The target was a YqcC-like domain-containing protein from Enterobacterales, and the sequence used may represent just one domain of it. Its binding site was built mostly from loops, with a few helical residues alongside.

Target sequence: MSEYAEVRQHLLRIEQQLDSLDLSQECAPDAQAFESQEPFCVDTMSPEQWLQWILLPRMFALIDSSAPLPRRFAIAPYFEMAFKERLLEVQPLIVLLQELDSMLNQEDAN

Starting minibinder, 87 residues: SNQILTPEQEALLEEAEAKGIAANKADGKDAELVDWRLKVDKPGGMYFKLFFEYKGEIYAFIALIVGGKITASLRYTPEEIEEEGLN

Predicted starting complex, target first:
């Protein structure tokens, strides 16, 4: 399985976990939330909103266009901190994010 | 940057610099830190922007700080800086 196929499958699992944990939203945030000038949209979105509405769509678009995936990308601790009071409940999502970080922090094989 | 940092923030800057150097090296870039900025708290947190230079090109590294720890990071190539409008 290609790296793109492995990453895509992982992103689909993350999307499914957001839904099963009731962390996904049916409607997008207001347009002004997407105009954030801050990294991770920290001023306008929660971590789970940023994941659903910014990261996942961007990653799928990169995969679909065969564009380079980001490297040295790490986000799992951000979600661990955000959900520290309910870590046992969200553990399936955290594991998937840790695995995504690992997949994208590896040195290029070639 | 001429910003004055607390000792805790200086330690975080050193950590962010080390992570940025490692990220650039993974892309084959032995880049040098040429500037950095600390962006102060808004409702979502605090972060460092680090700018590295390699052969006349600028690479950026963002380190998000929550609860006194680097919790997230992103690396930007020169092309991504142009696309994202980073300064």
């Amino acid at each position: 399985m290609s790296e793109y196929a492995e990453v895509r499958q992982h992103l689909l699992r993350i999307e499914q976990q957001l839904d099963s944990l009731d962390l996904s939203q049916e409607c997008a945030p207001d347009a002004q939330a997407f105009e954030s000038q801050e990294p991770f949209c920290v001023d306008t979105m929660s971590p789970e909103q940023w994941l659903q509405w910014i990261l996942l769509p961007r990653m799928f678009a990169l995969i679909d266009s065969s564009a380079p995936l980001p490297r040295r990308f790490a986000i799992a601790p951000y979600f661990e901190m955000a959900f520290k009071e309910r870590l046992l409940e969200v553990q399936p999502l955290i594991v998937l994010l840790q695995e995504l970080d690992s997949m994208l922090n590896q040195e290029d094989a070639n | 940057s001429n910003q004055i940092l607390t000792p805790e923030q200086e330690a975080l800057l050193e950590e962010a610099e080390a992570k940025g150097i490692a990220a650039n090296k993974a892309d084959g870039k032995d880049a040098e830190l040429v500037d950095w900025r600390l962006k102060v708290d808004k409702p979502g947190g605090m972060y460092f922007k680090l700018f590295f230079e390699y052969k006349g090109e600028i690479y950026a590294f963002i380190a998000l700080i929550v609860g006194g720890k680097i919790t997230a990071s992103l690396r930007y190539t020169p092309e991504e800086i142009e696309e994202e409008g980073l300064n």

All structures and effects on binding described here were computed predictions, and none was measured.

In the starting model, the binder's strands lay across two stretches of the target, Glu38 to Val42 and Phe73 to Met81. Its first helix met target Arg72, and its second formed a salt bridge with target Arg58. Each mutant was made from, and compared with, the current lead, meaning the best design up to that point.

G44F was predicted to bind the target worse, and the starting design stayed. Binder Gly44 sat in a loop, just grazing target Val42 and Asp43. With phenylalanine there, the binder could not be placed reliably on the target. The loop may have needed glycine's flexibility or lacked room for a ring.

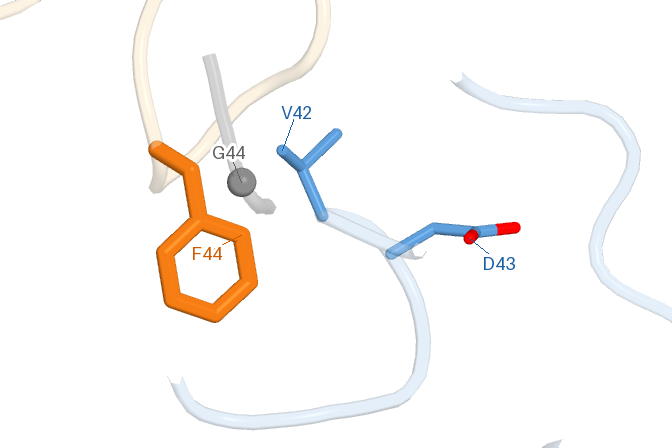
G44F is shown with the old side chain in gray, the new one in orange, and target Val42 and Asp43 in blue. Throughout, dashed lines are the polar contacts of just the one model drawn; the description keeps to bonds found in a majority of the models.

The expectation for D41V was much stronger binding, and this mutant became the current lead. Asp41, on the binder's first strand, had made no consistent contact, whereas valine rested against target Glu38, Val42 and Asp43. The substitution probably both removed a negative charge from an acidic neighborhood and gave target Val42 a nonpolar partner. Elsewhere, binder Lys42 gained a hydrogen bond to the backbone of target Val42, and binder Arg75 gained packing and a backbone hydrogen bond with target Arg72. Binder Tyr47 stopped packing against target Glu38 but kept its hydrogen bond there.

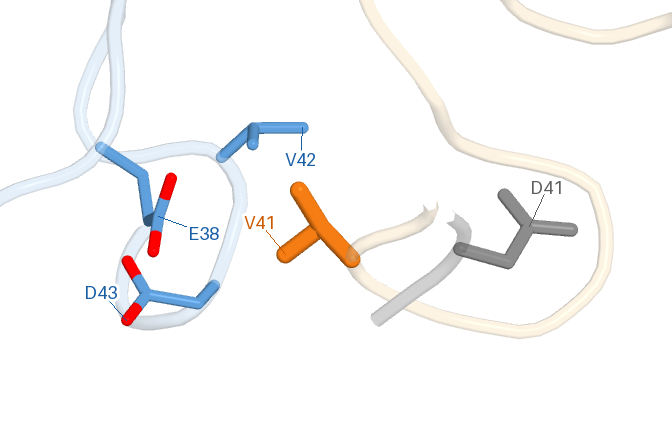
D41V is shown with target Glu38, Val42 and Asp43.

L64F rendered the binder far less potent in the prediction and was dropped. Leu64, on the binder's third strand, had nestled among target Phe40, Val42 and Tyr78. The mutant gave no trustworthy bound arrangement, suggesting that this hydrophobic patch could not accommodate a larger, rigid ring.

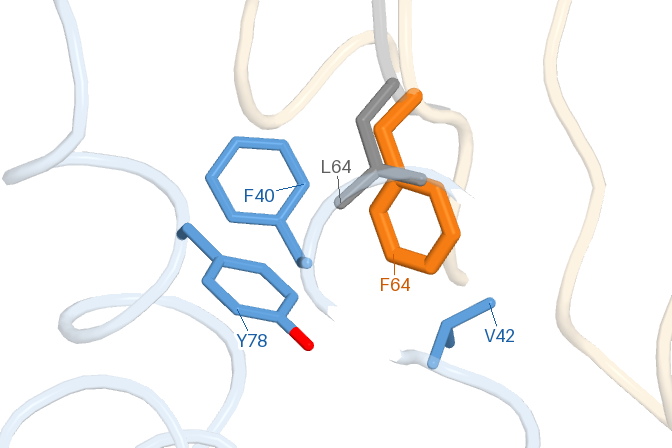
L64F is shown with target Phe40, Val42 and Tyr78.

Y47T appeared highly detrimental to modelled binding. From the binder's second strand, Tyr47 had hydrogen-bonded to target Glu38 and leaned on Pro39. Threonine kept the proline contact but lost the bond, presumably for lack of reach. Binder Val41 also parted from target Asp43, and binder Lys42 lost its bond to target Val42. New contacts from binder Lys49 to target Pro39 and from binder Leu74 to target Phe40 did not compensate, so tyrosine stayed.

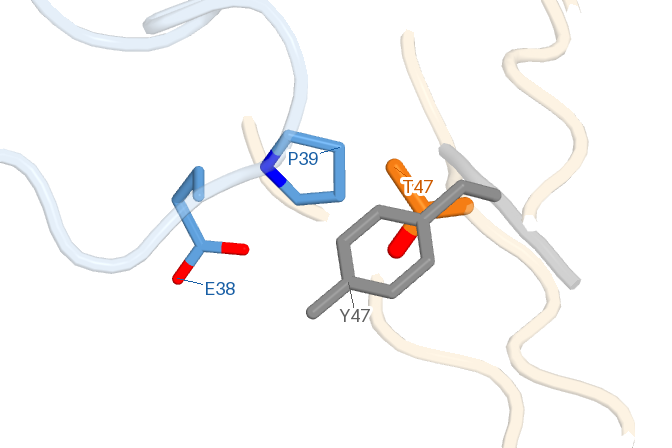
Y47T is shown with target Glu38 and Pro39.

With V41L made, the binder was expected to bind worse. Valine had touched target Glu38, Val42 and Asp43, but leucine touched only Val42, and the hydrogen bond from neighboring binder Lys42 disappeared. Both side chains are hydrophobic, so the difference probably lay in valine's shorter, beta-branched shape. Valine was retained.

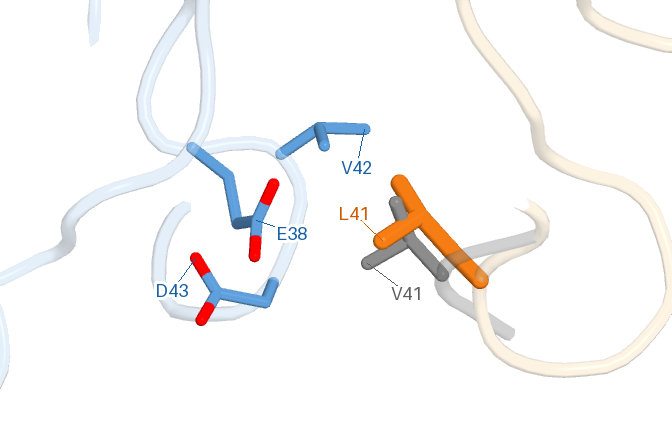
V41L is shown with target Glu38, Val42 and Asp43.

The A72M mutant was computed to bind far worse and was set aside. Ala72, on the binder's fourth strand, had fitted against target Phe40, Ile75 and Tyr78. Methionine kept these partners and reached target Trp50, while binder Leu74 picked up target Phe40. However, binder Arg75 lost its packing and backbone bond with target Arg72. The extra bulk may have shifted the strand, a reminder that added contacts need not mean a better fit.

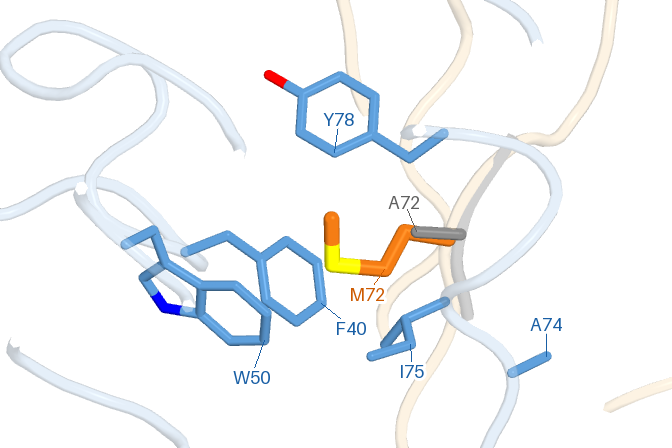
A72M is shown with target Phe40, Trp50, Ala74, Ile75 and Tyr78.

The prediction was that I70G weakened binding, so isoleucine stayed. Binder Ile70, also on the fourth strand, had only brushed target Pro77, and glycine made no lasting contact. Further along, binder Thr71 lost its backbone bond with target Tyr78, and binder Ala72 separated from target Ile75. Isoleucine favors strand geometry, so it may have held these neighbors in place better than flexible glycine could.

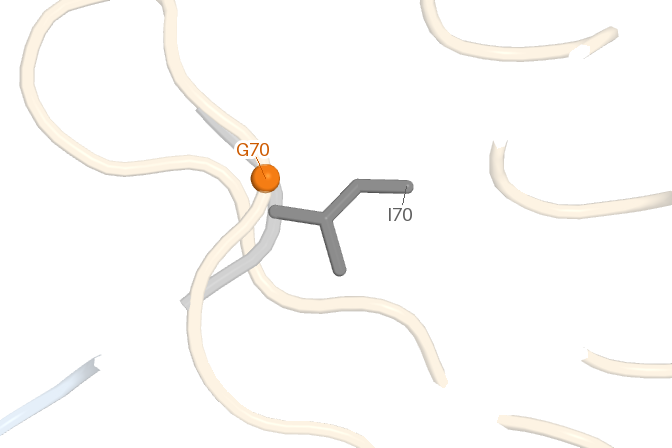
I70G is shown with no target residue close enough to be drawn.

L74Q made the binder more potent in the calculation, and the current lead became D41V+L74Q. At this fourth-strand position, leucine and glutamine both lay against target Phe73, so the contacts did not explain the gain. One possibility was a partly exposed location, where glutamine could pack with its methylene groups and leave its amide in water.

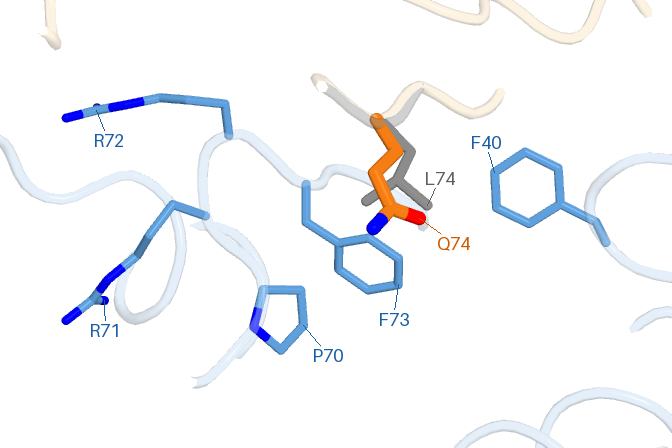
L74Q is shown with target Phe40, Pro70, Arg71, Arg72 and Phe73.

R75D appeared harmful to predicted binding and was not kept. Arg75, next along the binder's fourth strand, had packed against target Arg72 and shared a backbone hydrogen bond with it. Aspartate preserved the packing but lost the bond, and it formed no salt bridge despite its complementary charge. Its poor fit to strand geometry may have disturbed the backbone pairing.

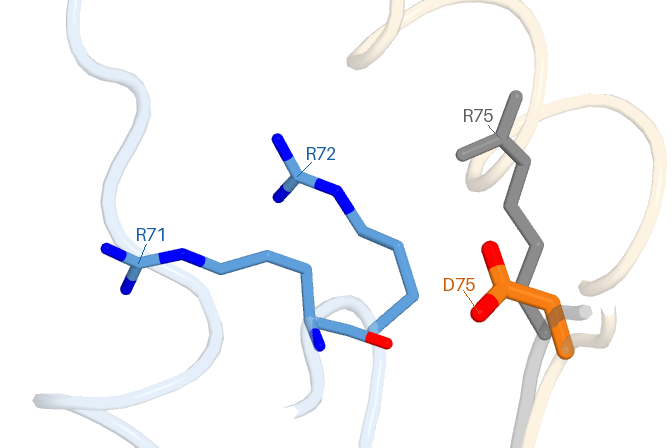
R75D is shown with target Arg71 and Arg72.

Once A72K was introduced, the binder was expected to bind far worse, and alanine stayed. No dependable complex emerged for this mutant. Binder Ala72 had faced target Phe40, Ile75 and Tyr78, so lysine would probably have forced both bulk and charge into a tight nonpolar space.

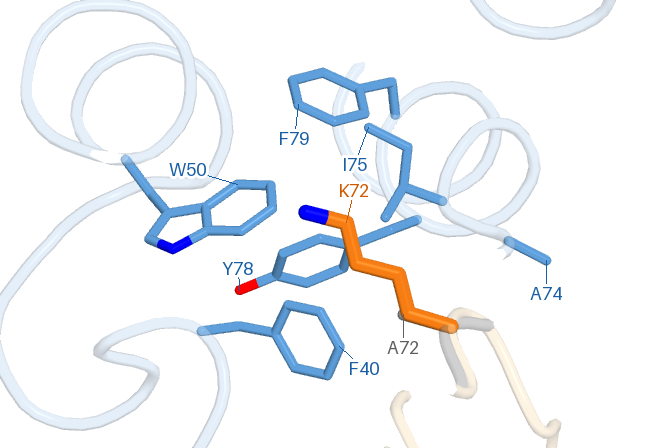
A72K, laid onto the earlier design's pose, is shown with target Phe40, Trp50, Ala74, Ile75, Tyr78 and Phe79.

The R75L mutant was predicted to bind better, making D41V+L74Q+R75L the current lead. Leucine preserved both the packing and the backbone bond with target Arg72. In addition, Asp27 on the binder's first helix now met Arg72 and formed a salt bridge with it, and binder Lys69 reached target Met81. Removing a positive charge beside Arg72 may have helped, with leucine supporting the backbone pairing that aspartate had lost.

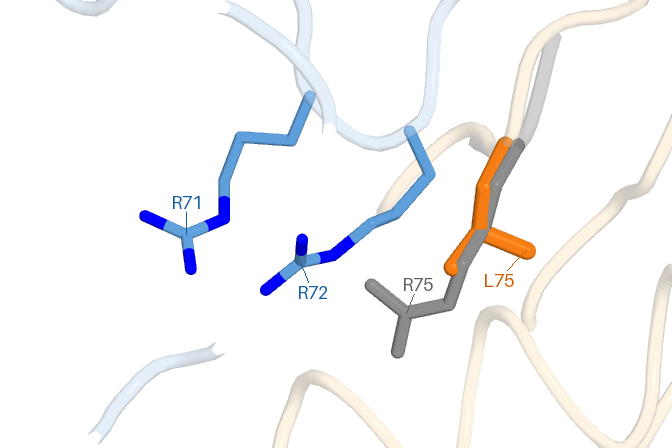
R75L is shown with target Arg71 and Arg72.

The calculation suggested that L75V weakened binding, and leucine was retained. Valine made the same backbone bond and packing contact with target Arg72, leaving the decline unexplained by the contacts. Being nonpolar and suited to a strand was apparently not enough, and leucine's greater reach may have mattered.

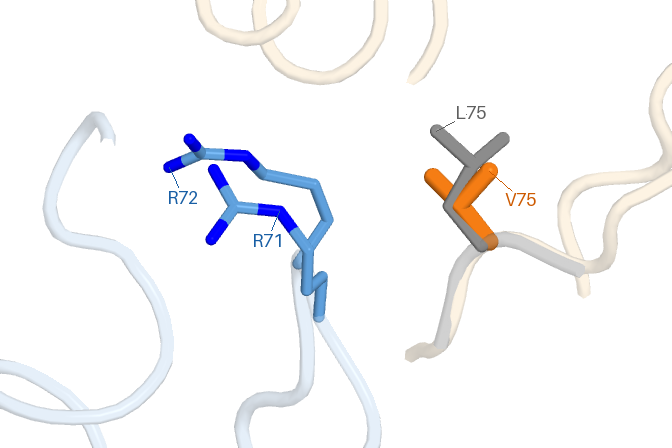
L75V is shown with target Arg71 and Arg72.

G67E left the binder about equally potent in the model and was not carried forward. Gly67, in a binder loop, had hardly reached target Met81. Glutamate packed against that residue and formed a salt bridge with target Lys84. Salt bridges at the rim of an interface compete with water, which may be why this one brought no clear benefit.

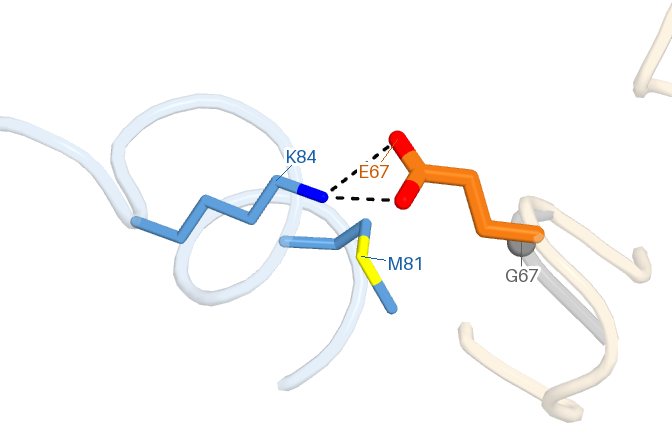
G67E is shown with target Met81 and Lys84.

T71V appeared inconsequential for computed binding, so threonine stayed. On the binder's fourth strand, either residue lay against target Pro77, Tyr78 and Met81 and made a backbone bond with Tyr78, although the mutant lost the contact between binder Val66 and target Tyr78. Valine resembles threonine in shape, which implied that the hydroxyl was dispensable.

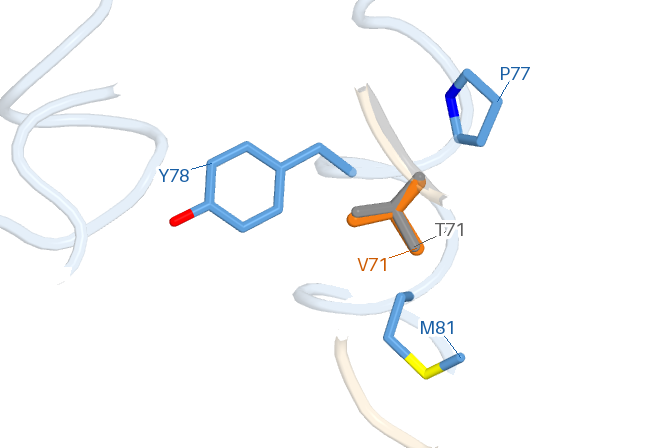
T71V is shown with target Pro77, Tyr78 and Met81.

With K19Q in place, the binder was expected to bind about equally well, and the current lead stood. Neither lysine nor glutamine at this position on the binder's first helix engaged the target consistently, so there was apparently little to gain or lose.

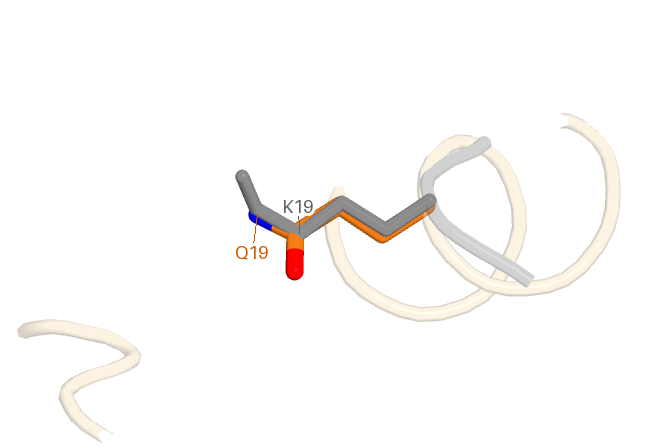
K19Q is shown with no target residue near enough to be drawn.

The T71M mutant bound worse in the prediction and was discarded. Methionine kept threonine's contacts with target Pro77, Tyr78 and Met81, including the backbone bond. However, binder Lys69 lost touch with target Met81, as did binder Ala72 with target Tyr78. Since valine had been tolerated, a compact, beta-branched residue seemed to let these neighbors sit closer than a long one did.

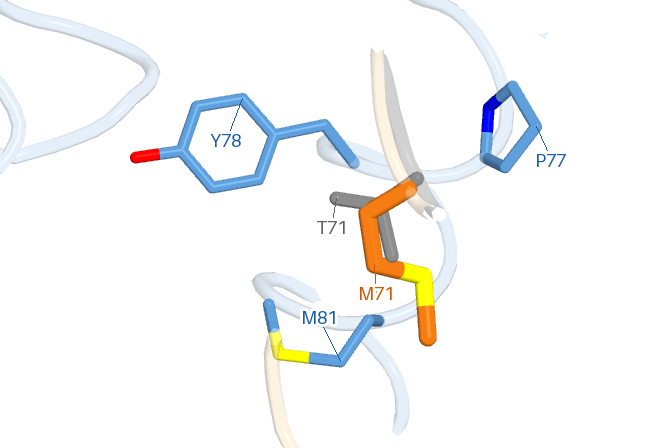
T71M is shown with target Pro77, Tyr78 and Met81.

The expectation for K19E was essentially unchanged binding, and it was not adopted. Like lysine, glutamate at binder position 19 found no regular partner on the target. Positive, neutral and negative side chains had all fared similarly there, consistent with a position outside the interface.

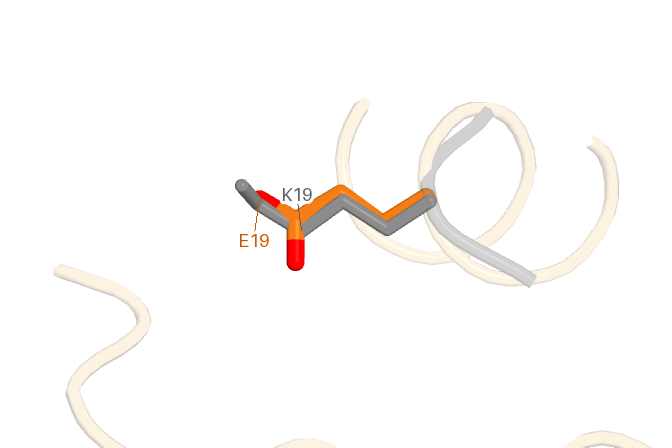
K19E is shown with no target residue within drawing range.

A72V rendered the binder far less potent by computation, and alanine was kept. Valine still met target Phe40 and Tyr78 but lost Ile75, and binder Lys39 no longer packed against target Glu38. Alongside the methionine and lysine results, this pointed to size as the shared problem, since even a modest nonpolar enlargement was costly.

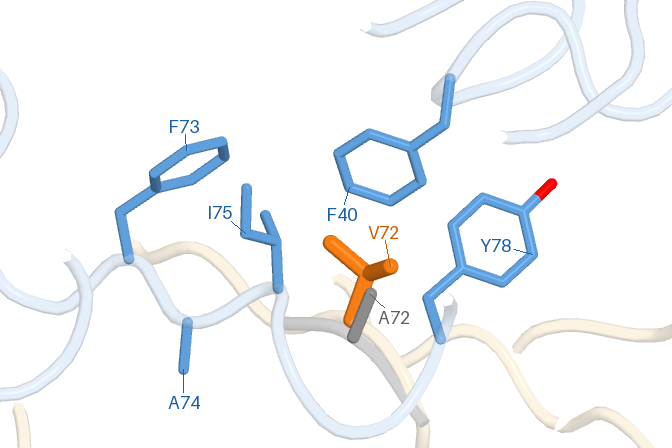
A72V is shown with target Phe40, Phe73, Ala74, Ile75 and Tyr78.

The best design overall was D41V+L74Q+R75L. It was predicted to bind far better than the start, and its interface was modelled with confidence.

Final sequence: SNQILTPEQEALLEEAEAKGIAANKADGKDAELVDWRLKVVKPGGMYFKLFFEYKGEIYAFIALIVGGKITASQLYTPEEIEEEGLN

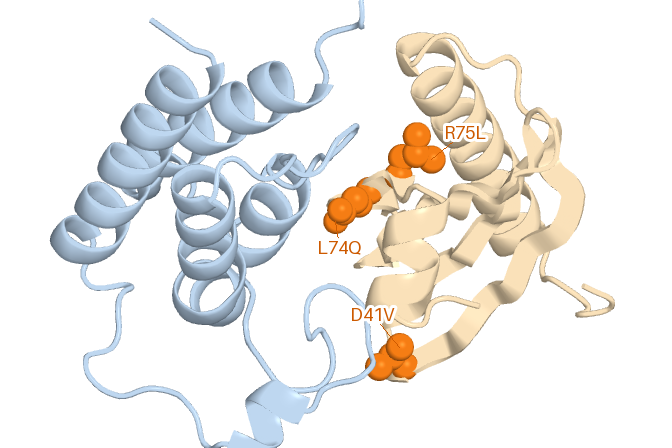
The whole final complex is shown with the target in pale blue, the binder in pale orange, and the side chains that differ from the start as orange spheres.

Against this target, the predictions favored a closely fitted hydrophobic center. Binder Leu64 and Ala72 both met target Phe40 and Tyr78, and every enlargement tried at either position fared far worse. The binder's fourth strand also made backbone hydrogen bonds from Thr71, Ser73 and Leu75 to target Tyr78, Ala74 and Arg72, respectively. Along that strand, the preferences were isoleucine over glycine at 70, threonine or valine over methionine at 71, glutamine over leucine at 74, and leucine over arginine, aspartate or valine at 75.

At the target's acidic loop, Glu38 to Asp43, the predictions favored a compact nonpolar valine at binder position 41, a tyrosine long enough to hydrogen-bond at 47, and glycine over phenylalanine at 44. Binder Asp27, Lys39 and Glu84 formed salt bridges with target Arg72, Glu38 and Arg58, respectively, though their individual worth went untested. Changing the charge at binder position 19 or 67 made little difference. The features to avoid, by these predictions, were extra bulk in the center, a negative charge at binder position 41, and residues likely to loosen the fourth strand's backbone pairing with the target.